The starting design is a 91-residue minibinder modelled against EthD, the ethyl tert-butyl ether degradation protein from Sphingobacterium.

Target sequence: MIKVSIFYRNGPGKTFDWDYYLPKHIALVKKVYGKALKGVTIDKGLSGRSSAEGPIFLAICHLYFDSVAAYQDPLKENGKKFAEDFPKYTNITPEVQISEVIQ

Starting binder: SPEELREMFGGELTKEILKIFIKFSDFLREVEEKGEDQTAQEAIEKFLKRYYPNMKPKSRKEVKKLLPVFQYYWFFMGDPKEDLKEILSEQ

A model of the two together, with the target as the first chain:
Amino acid sequence: MIKVSIFYRNGPGKTFDWDYYLPKHIALVKKVYGKALKGVTIDKGLSGRSSAEGPIFLAICHLYFDSVAAYQDPLKENGKKFAEDFPKYTNITPEVQISEVIQ
Amino acid sequence: SPEELREMFGGELTKEILKIFIKFSDFLREVEEKGEDQTAQEAIEKFLKRYYPNMKPKSRKEVKKLLPVFQYYWFFMGDPKEDLKEILSEQ
């Protein structure tokens, strides 16, 4: 099992449109990946270490797959669709990591 | 890969576009290494102003349609600089 983590870091002038992201962008992701997508968890940032601090990341998305190829192959075939959708929900440069799930 | 780039961009990969993409790849690497806190769209505007200040308005508009797509490739599929150089050398 692998996990693709997509981090949207907070900062001045940065925006994240939840009303588009959840019903539109995530729906596109689910349509493209189908059964290859084994799980999705999406986190809305609350705060940093304490409630007095703004969140480090406005949003975090975790996508679960059985293999790296199961993630990468549909992404390569549908890259243009995802690229066109990206500016519709955020202006944040994402930080992306592929990890093995060990627990 | 060169194949993935051709599939995503198709006939848009002219010699001029390839040279722009190679330079933009270096710019995006610089931004990442410096930890610059800017929006994706601000990075595009800063890049064009810094490296192509005299680009004709029609050409600038066309390039601005492609740079967000390239930026997505760079963020999610990896820095394609060497693949771009390979494609350029074949033309």
């Amino acid at each position: 099992m692998i996990k693709v983590s997509i981090f949207y870091r907070n900062g001045p002038g940065k925006t994240f449109d939840w009303d588009y992201y959840l019903p539109k962008h995530i729906a596109l992701v689910k349509k493209v990946y189908g059964k290859a997508l084994k799980g999705v968890t999406i986190d809305k940032g609350l705060s940093g270490r304490s409630s007095a601090e703004g969140p480090i990341f406005l949003a975090i998305c975790h996508l679960y797959f059985d293999s790296v190829a199961a993630y990468q192959d549909p992404l390569k075939e549908n890259g243009k669709k995802f690229a066109e959708d990206f500016p519709k929900y955020t202006n944040i440069t994402p930080e992306v990591q592929i990890s093995e799930v060990i627990q | 890969s060169p194949e993935e780039l051709r599939e995503m961009f198709g006939g848009e990969l002219t010699k001029e576009i390839l040279k722009i993409f190679i330079k933009f790849s270096d710019f995006l690497r610089e931004v990442e290494e410096k930890g610059e806190d800017q929006t994706a769209q601000e990075a595009i505007e800063k890049f064009l102003k810094r490296y192509y200040p005299n680009m004709k308005p029609k050409s600038r508009k066309e390039v601005k349609k492609l740079l967000p797509v390239f930026q997505y490739y760079w963020f999610f599929m990896g820095d394609p600089k060497e693949d771009l150089k390979e494609i350029l050398s074949e033309q």

The binder presents mainly its helix 4. There, Tyr72 lies against the target's Leu75, Phe82, Ala83 and Phe86, Phe75 covers target Phe86, Thr93 and Pro94, and Phe76 reaches target Ile6, Pro94 and Val96. Val69 and Met77 add contacts from the same helix, while helix 1 and the stretch leading into helix 3 supply the rest. All structures and changes in binding described here are computed predictions, and none has been checked by experiment.

Each step mutates the best design so far, called the incumbent, and is compared with it. Mutations always refer to the binder.

Q: What does Ala40Asn/Phe75Lys/Met77Ile do?

A: The variant is predicted to bind worse and is dropped. Asn40, in helix 3, adds hydrogen bonds to target Thr93, but Lys75 gives up target Phe86 and Pro94, and Ile77 leaves target Leu75 and Lys76 to graze Gly79. The salt bridge from binder Glu4 to target Lys76 also disappears. Lost nonpolar contact may outweigh the new hydrogen bonds, though no single mutation can be blamed.

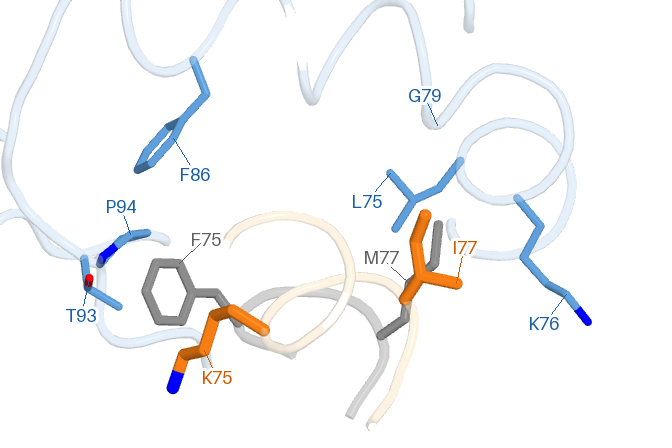
Phe75Lys and Met77Ile, with old side chains in gray and new ones in orange, near target Leu75, Lys76, Phe86, Thr93 and Pro94 in blue. Throughout, dashed lines are the polar contacts of just the one model drawn; the text counts only contacts that most of the models share.

Q: How does Asp37Ala/Ala40Lys fare?

A: It gives a predicted loss, so the starting design stays. Lys40 keeps the backbone hydrogen bond to target Asn91, stretches along Phe86, Asn91 and Ile92, and bonds to the backbone of Thr90. In the binder's preceding loop, however, Ala37 cannot make the salt bridge that aspartate forms with target Lys14, which may account for the cost.

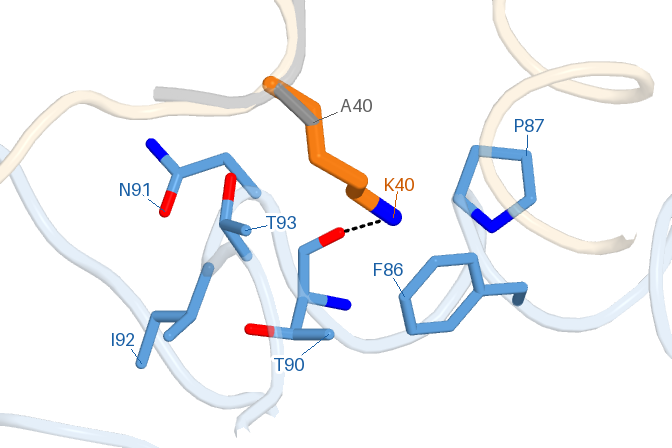
Ala40Lys beside target Phe86, Thr90, Asn91 and Ile92.

Q: What happens with Phe75Leu alone?

A: Predicted binding is about the same, and the incumbent stands. Leucine keeps target Thr93 and Pro94 but no longer reaches Phe86, suggesting that an aromatic ring is dispensable here.

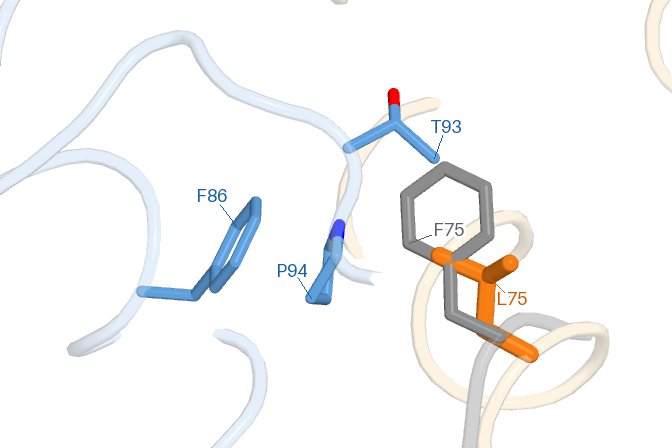
Phe75Leu with target Phe86, Thr93 and Pro94.

Q: What about Met8Thr/Tyr72Gln?

A: This is a large predicted loss, and neither mutation is kept. In the incumbent, Met8 of helix 1 touches target Gly79, and Tyr72 rests on a hydrophobic patch. The variant cannot be placed reliably on the target, so its contacts are unknown. A polar amide plausibly suits that patch poorly, but the change at position 8 may also matter.

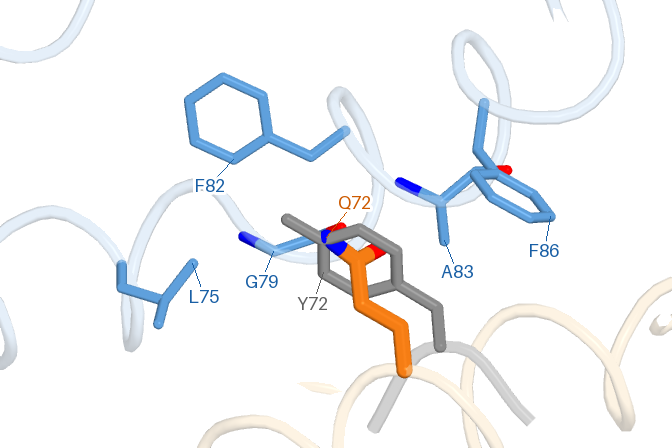
Tyr72Gln with target Leu75, Phe82, Ala83 and Phe86.

Q: What comes of Asp37Met/Ala40Lys/Tyr72Phe?

A: The prediction is essentially unchanged, and the set is not adopted. Met37 trades the salt bridge with target Lys14 for contact with Arg9, and Lys40 again lies along target Phe86, Asn91 and Ile92. Phe72 retains tyrosine's partners and adds target Gly79. The hydroxyl seems unnecessary, although opposing effects could be cancelling.

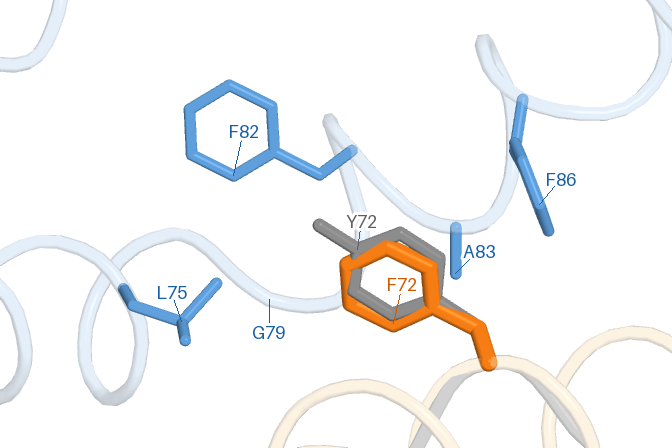
Tyr72Phe among target Leu75, Gly79, Phe82, Ala83 and Phe86.

Q: How does Ala40Glu/Tyr72Gln compare?

A: It is predicted to bind far worse and is discarded. No dependable model of the complex emerges, so the fate of Ala40's backbone bond and Tyr72's hydrophobic contacts cannot be traced. Both steps containing Gln72 end this way, which points to removal of the ring without isolating it.

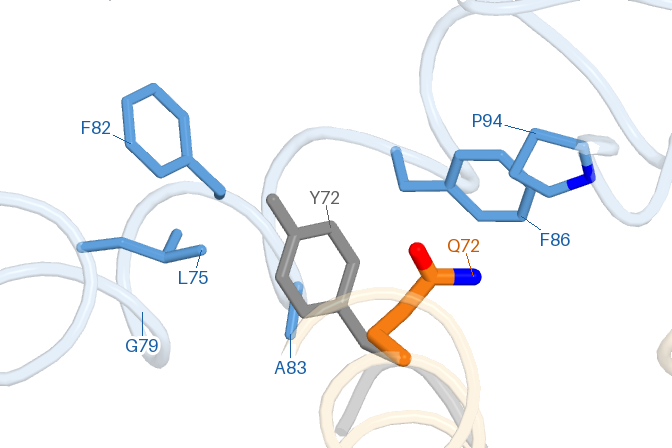
Tyr72Gln with target Leu75, Phe82, Ala83, Phe86 and Pro94.

Q: What is the effect of Tyr72Trp?

A: The result is a predicted gain, and this variant becomes the incumbent. Tryptophan keeps target Leu75, Phe82, Ala83 and Phe86 and also meets Gly79. Glycine has no side chain and leaves room on the surface of the target helix, so the broad indole probably fills this patch more fully.

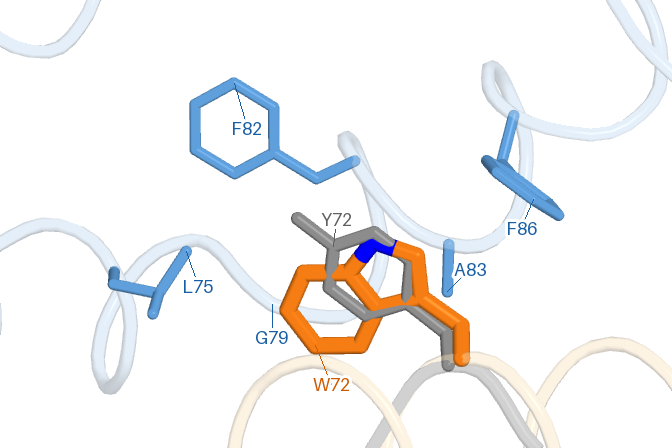
Tyr72Trp among target Leu75, Gly79, Phe82, Ala83 and Phe86.

Q: Where does Met8Glu/Leu13Lys/Phe75Ala lead?

A: To a large predicted loss, leaving the incumbent in place. Glu8 loses methionine's contact with target Gly79, and loop position 13 has no stable contact before or after. Phe75, which in this incumbent touches target Thr93 and Pro94, shrinks to an alanine that reaches only Pro94. Binder Glu4 also lets go of target Lys76. Replacing hydrophobic residues with charges may disturb how helix 1 sits, but the effects cannot be separated.

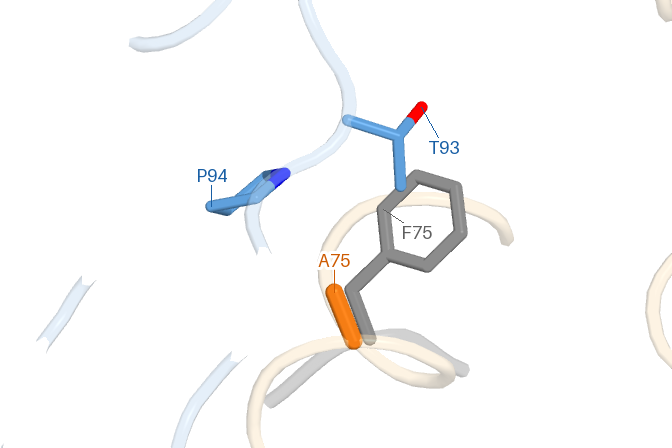
Phe75Ala beside target Thr93 and Pro94.

Q: What does Glu4Gln/Thr39Gln change?

A: Predicted binding stays about level, so the pair is not carried forward. Gln4 still touches target Lys76 but has no charge for a salt bridge. In the loop, where Thr39 touches only target Asn91, Gln39 also meets Lys14 and forms hydrogen bonds with Asn91 and the backbone of Gly13. These may offset the missing bridge.

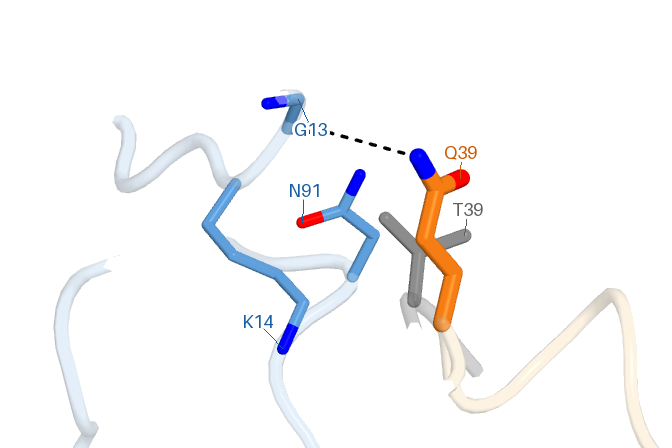
Thr39Gln with target Gly13, Lys14 and Asn91.

Q: What happens with Trp72Phe?

A: The design is predicted to bind worse, and Trp72 stays. The smaller ring holds target Leu75, Phe82, Ala83 and Phe86 but here misses Gly79. Since nothing else is mutated, this supports the idea that ring size matters.

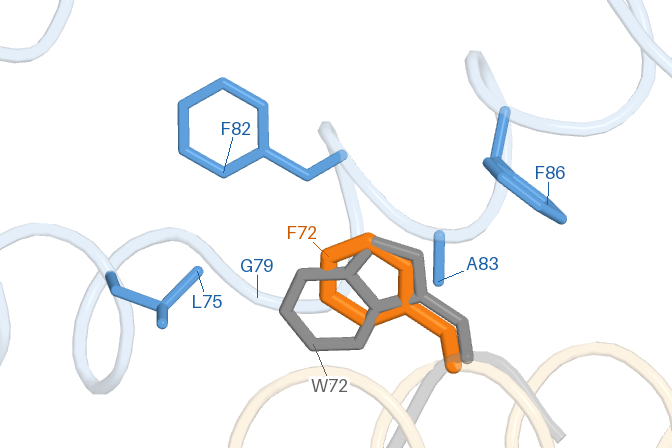
Trp72Phe among target Leu75, Gly79, Phe82, Ala83 and Phe86.

Q: And with Gln38Asn/Trp72Leu?

A: A large predicted loss rules the pair out. Loop residue 38 only brushes target Lys14 and Thr93 in either form. Leu72 keeps target Ala83 and Phe86 and picks up Pro94, but abandons Leu75, Gly79 and Phe82. Position 72 is the likelier cause, implying that hydrophobicity without a broad ring is not enough.

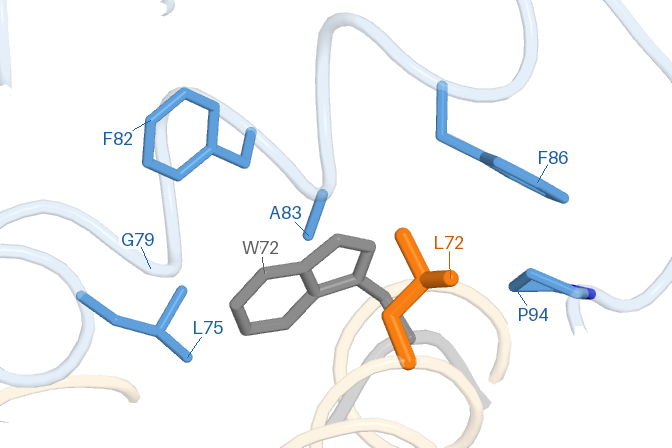
Trp72Leu with target Leu75, Gly79, Phe82, Ala83, Phe86 and Pro94.

Q: How does Glu7Tyr/Thr39His fare?

A: It is predicted to bind much worse and is set aside. In helix 1, Glu7 merely grazes target Glu77, whereas Tyr7 lies against both Lys76 and Glu77. His39 adds target Gly13 and Lys14 and a hydrogen bond to Asn91, while binder Met77 loses target Lys76. The contacts, mostly additions, do not explain so large a drop.

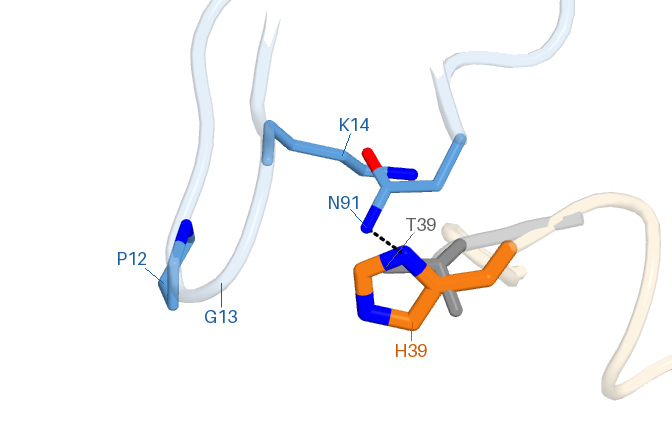
Thr39His near target Pro12, Gly13, Lys14 and Asn91.

Q: What comes of Glu4Asp/Phe75Leu?

A: The outcome is a predicted loss, and the incumbent holds. Asp4 preserves the salt bridge with target Lys76, and Leu75 preserves contact with target Thr93 and Pro94, so the contacts offer no explanation. Phe75Leu alone is neutral in the starting design, which casts some suspicion on the shorter aspartate, but the background now differs.

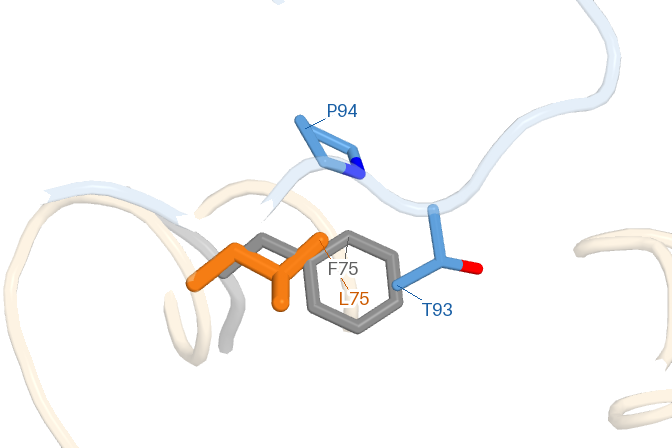
Phe75Leu beside target Thr93 and Pro94.

Q: What does Gln71Ile/Phe75Ala do?

A: This variant is predicted to bind better and takes over as incumbent. Gln71 in helix 4 has no lasting target contact, whereas Ile71 settles against target Phe86 and Thr93. Ala75 gives up target Thr93 and keeps Pro94. Elsewhere, binder Met8 gains target Lys80 and Ala83, and binder Thr39 gains target Gly13. Isoleucine, one helical turn from position 75, may cover surface that the ring vacates, a compensation absent from the earlier step with Ala75.

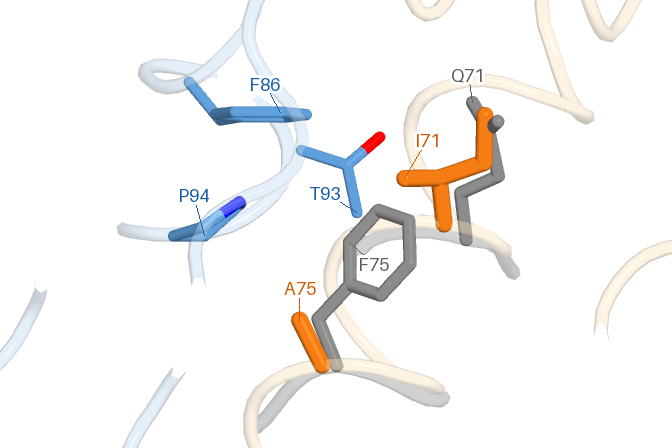
Gln71Ile and Phe75Ala with target Phe86, Thr93 and Pro94.

Q: What about Ala40Ile?

A: It brings a predicted gain and is carried forward. Ile40 retains the backbone hydrogen bond to target Asn91 and nestles against Phe86, Asn91, Ile92 and Thr93. The added nonpolar bulk appears to be worth more than the contacts that lapse, those of binder Pro68 with target Pro87 and of binder Ile71 with target Phe86.

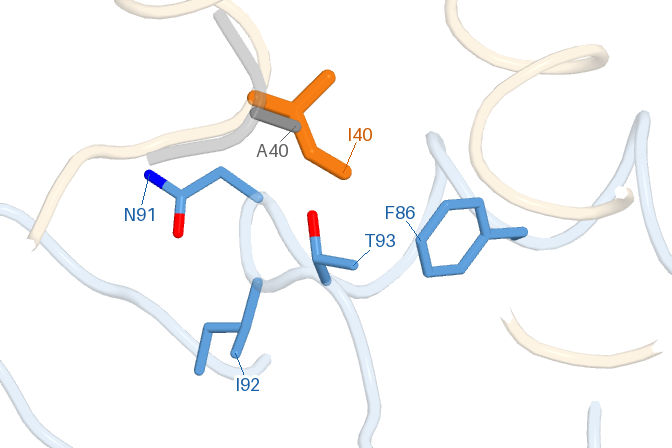
Ala40Ile among target Phe86, Asn91, Ile92 and Thr93.

Q: How does Val69Tyr/Ile71Val/Met77Arg compare?

A: It is predicted to bind better and becomes the incumbent. Val69 by now only skims target Ala83, while Tyr69 spreads over Ala83, Glu84 and Pro87. Val71 keeps target Thr93 and regains Phe86, and binder Pro68 returns to target Pro87. Arg77 touches target Leu75 and Lys76 as methionine does, but places a positive charge near that lysine, whose salt bridge with binder Glu4 is lost. Wider nonpolar contact may outweigh the less favorable charges, though no mutation can be credited alone.

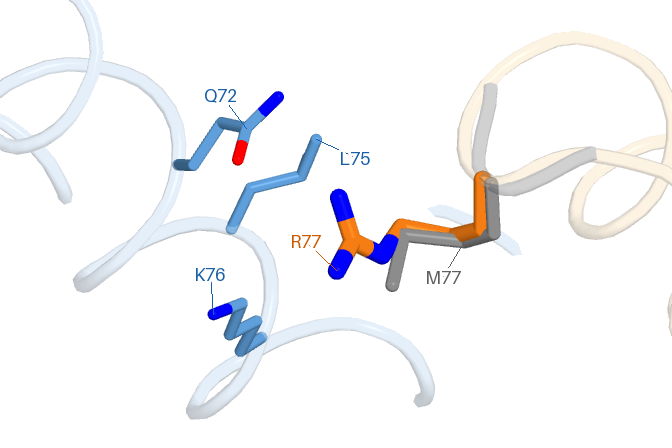
Met77Arg near target Gln72, Leu75 and Lys76.

This incumbent is the best design overall and is predicted to bind far better than the start, with a confidently modelled interface. It carries Ala40Ile/Val69Tyr/Gln71Val/Tyr72Trp/Phe75Ala/Met77Arg.

Final binder: SPEELREMFGGELTKEILKIFIKFSDFLREVEEKGEDQTIQEAIEKFLKRYYPNMKPKSRKEVKKLLPYFVWYWAFRGDPKEDLKEILSEQ

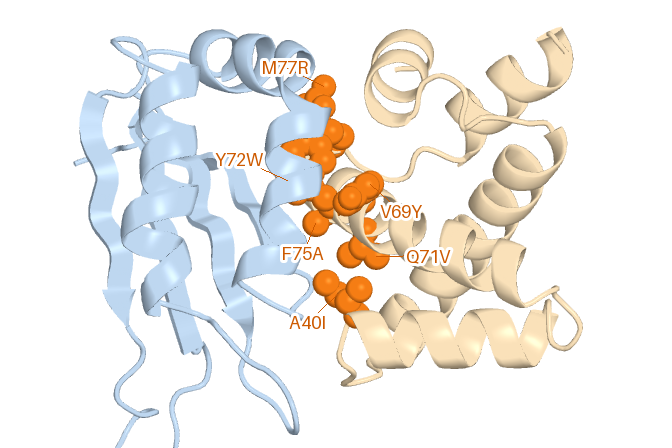
The whole final complex, with the target in pale blue, the binder in pale orange and the side chains that differ from the start as orange spheres.

Against EthD, the predictions favor above all a large aromatic residue at binder position 72, spanning target Leu75, Gly79, Phe82, Ala83 and Phe86. Tryptophan does better there than tyrosine or phenylalanine. They also favor isoleucine at position 40, beside target Phe86 and Ile92, with its backbone bonded to Asn91. Both preferences rest on single mutations.

Support for an aromatic residue at 69 and a branched hydrophobic one at 71 comes only from combinations. With 71 filled in this way, position 75 can be as small as alanine. At 77, the long chains of methionine and arginine both reach target Leu75 and Lys76, with no evidence that the charge helps. Binder Phe76, which is never varied, covers target Ile6, Pro94 and Val96. The best design also retains Met8 against the target helix, Glu4 beside target Lys76, Thr39 beside target Asn91, and Asp37 paired with target Lys14.

The predictions argue against glutamine or leucine at 72 and, less directly, against the combinations that put charges at 8 and 13, lysine at 75, or rings at 7 and 39. Extra hydrogen bonds to the target's loops accompany no predicted gain in these steps, whereas every predicted gain comes with new side-chain contact on or around the hydrophobic surface at target Phe86.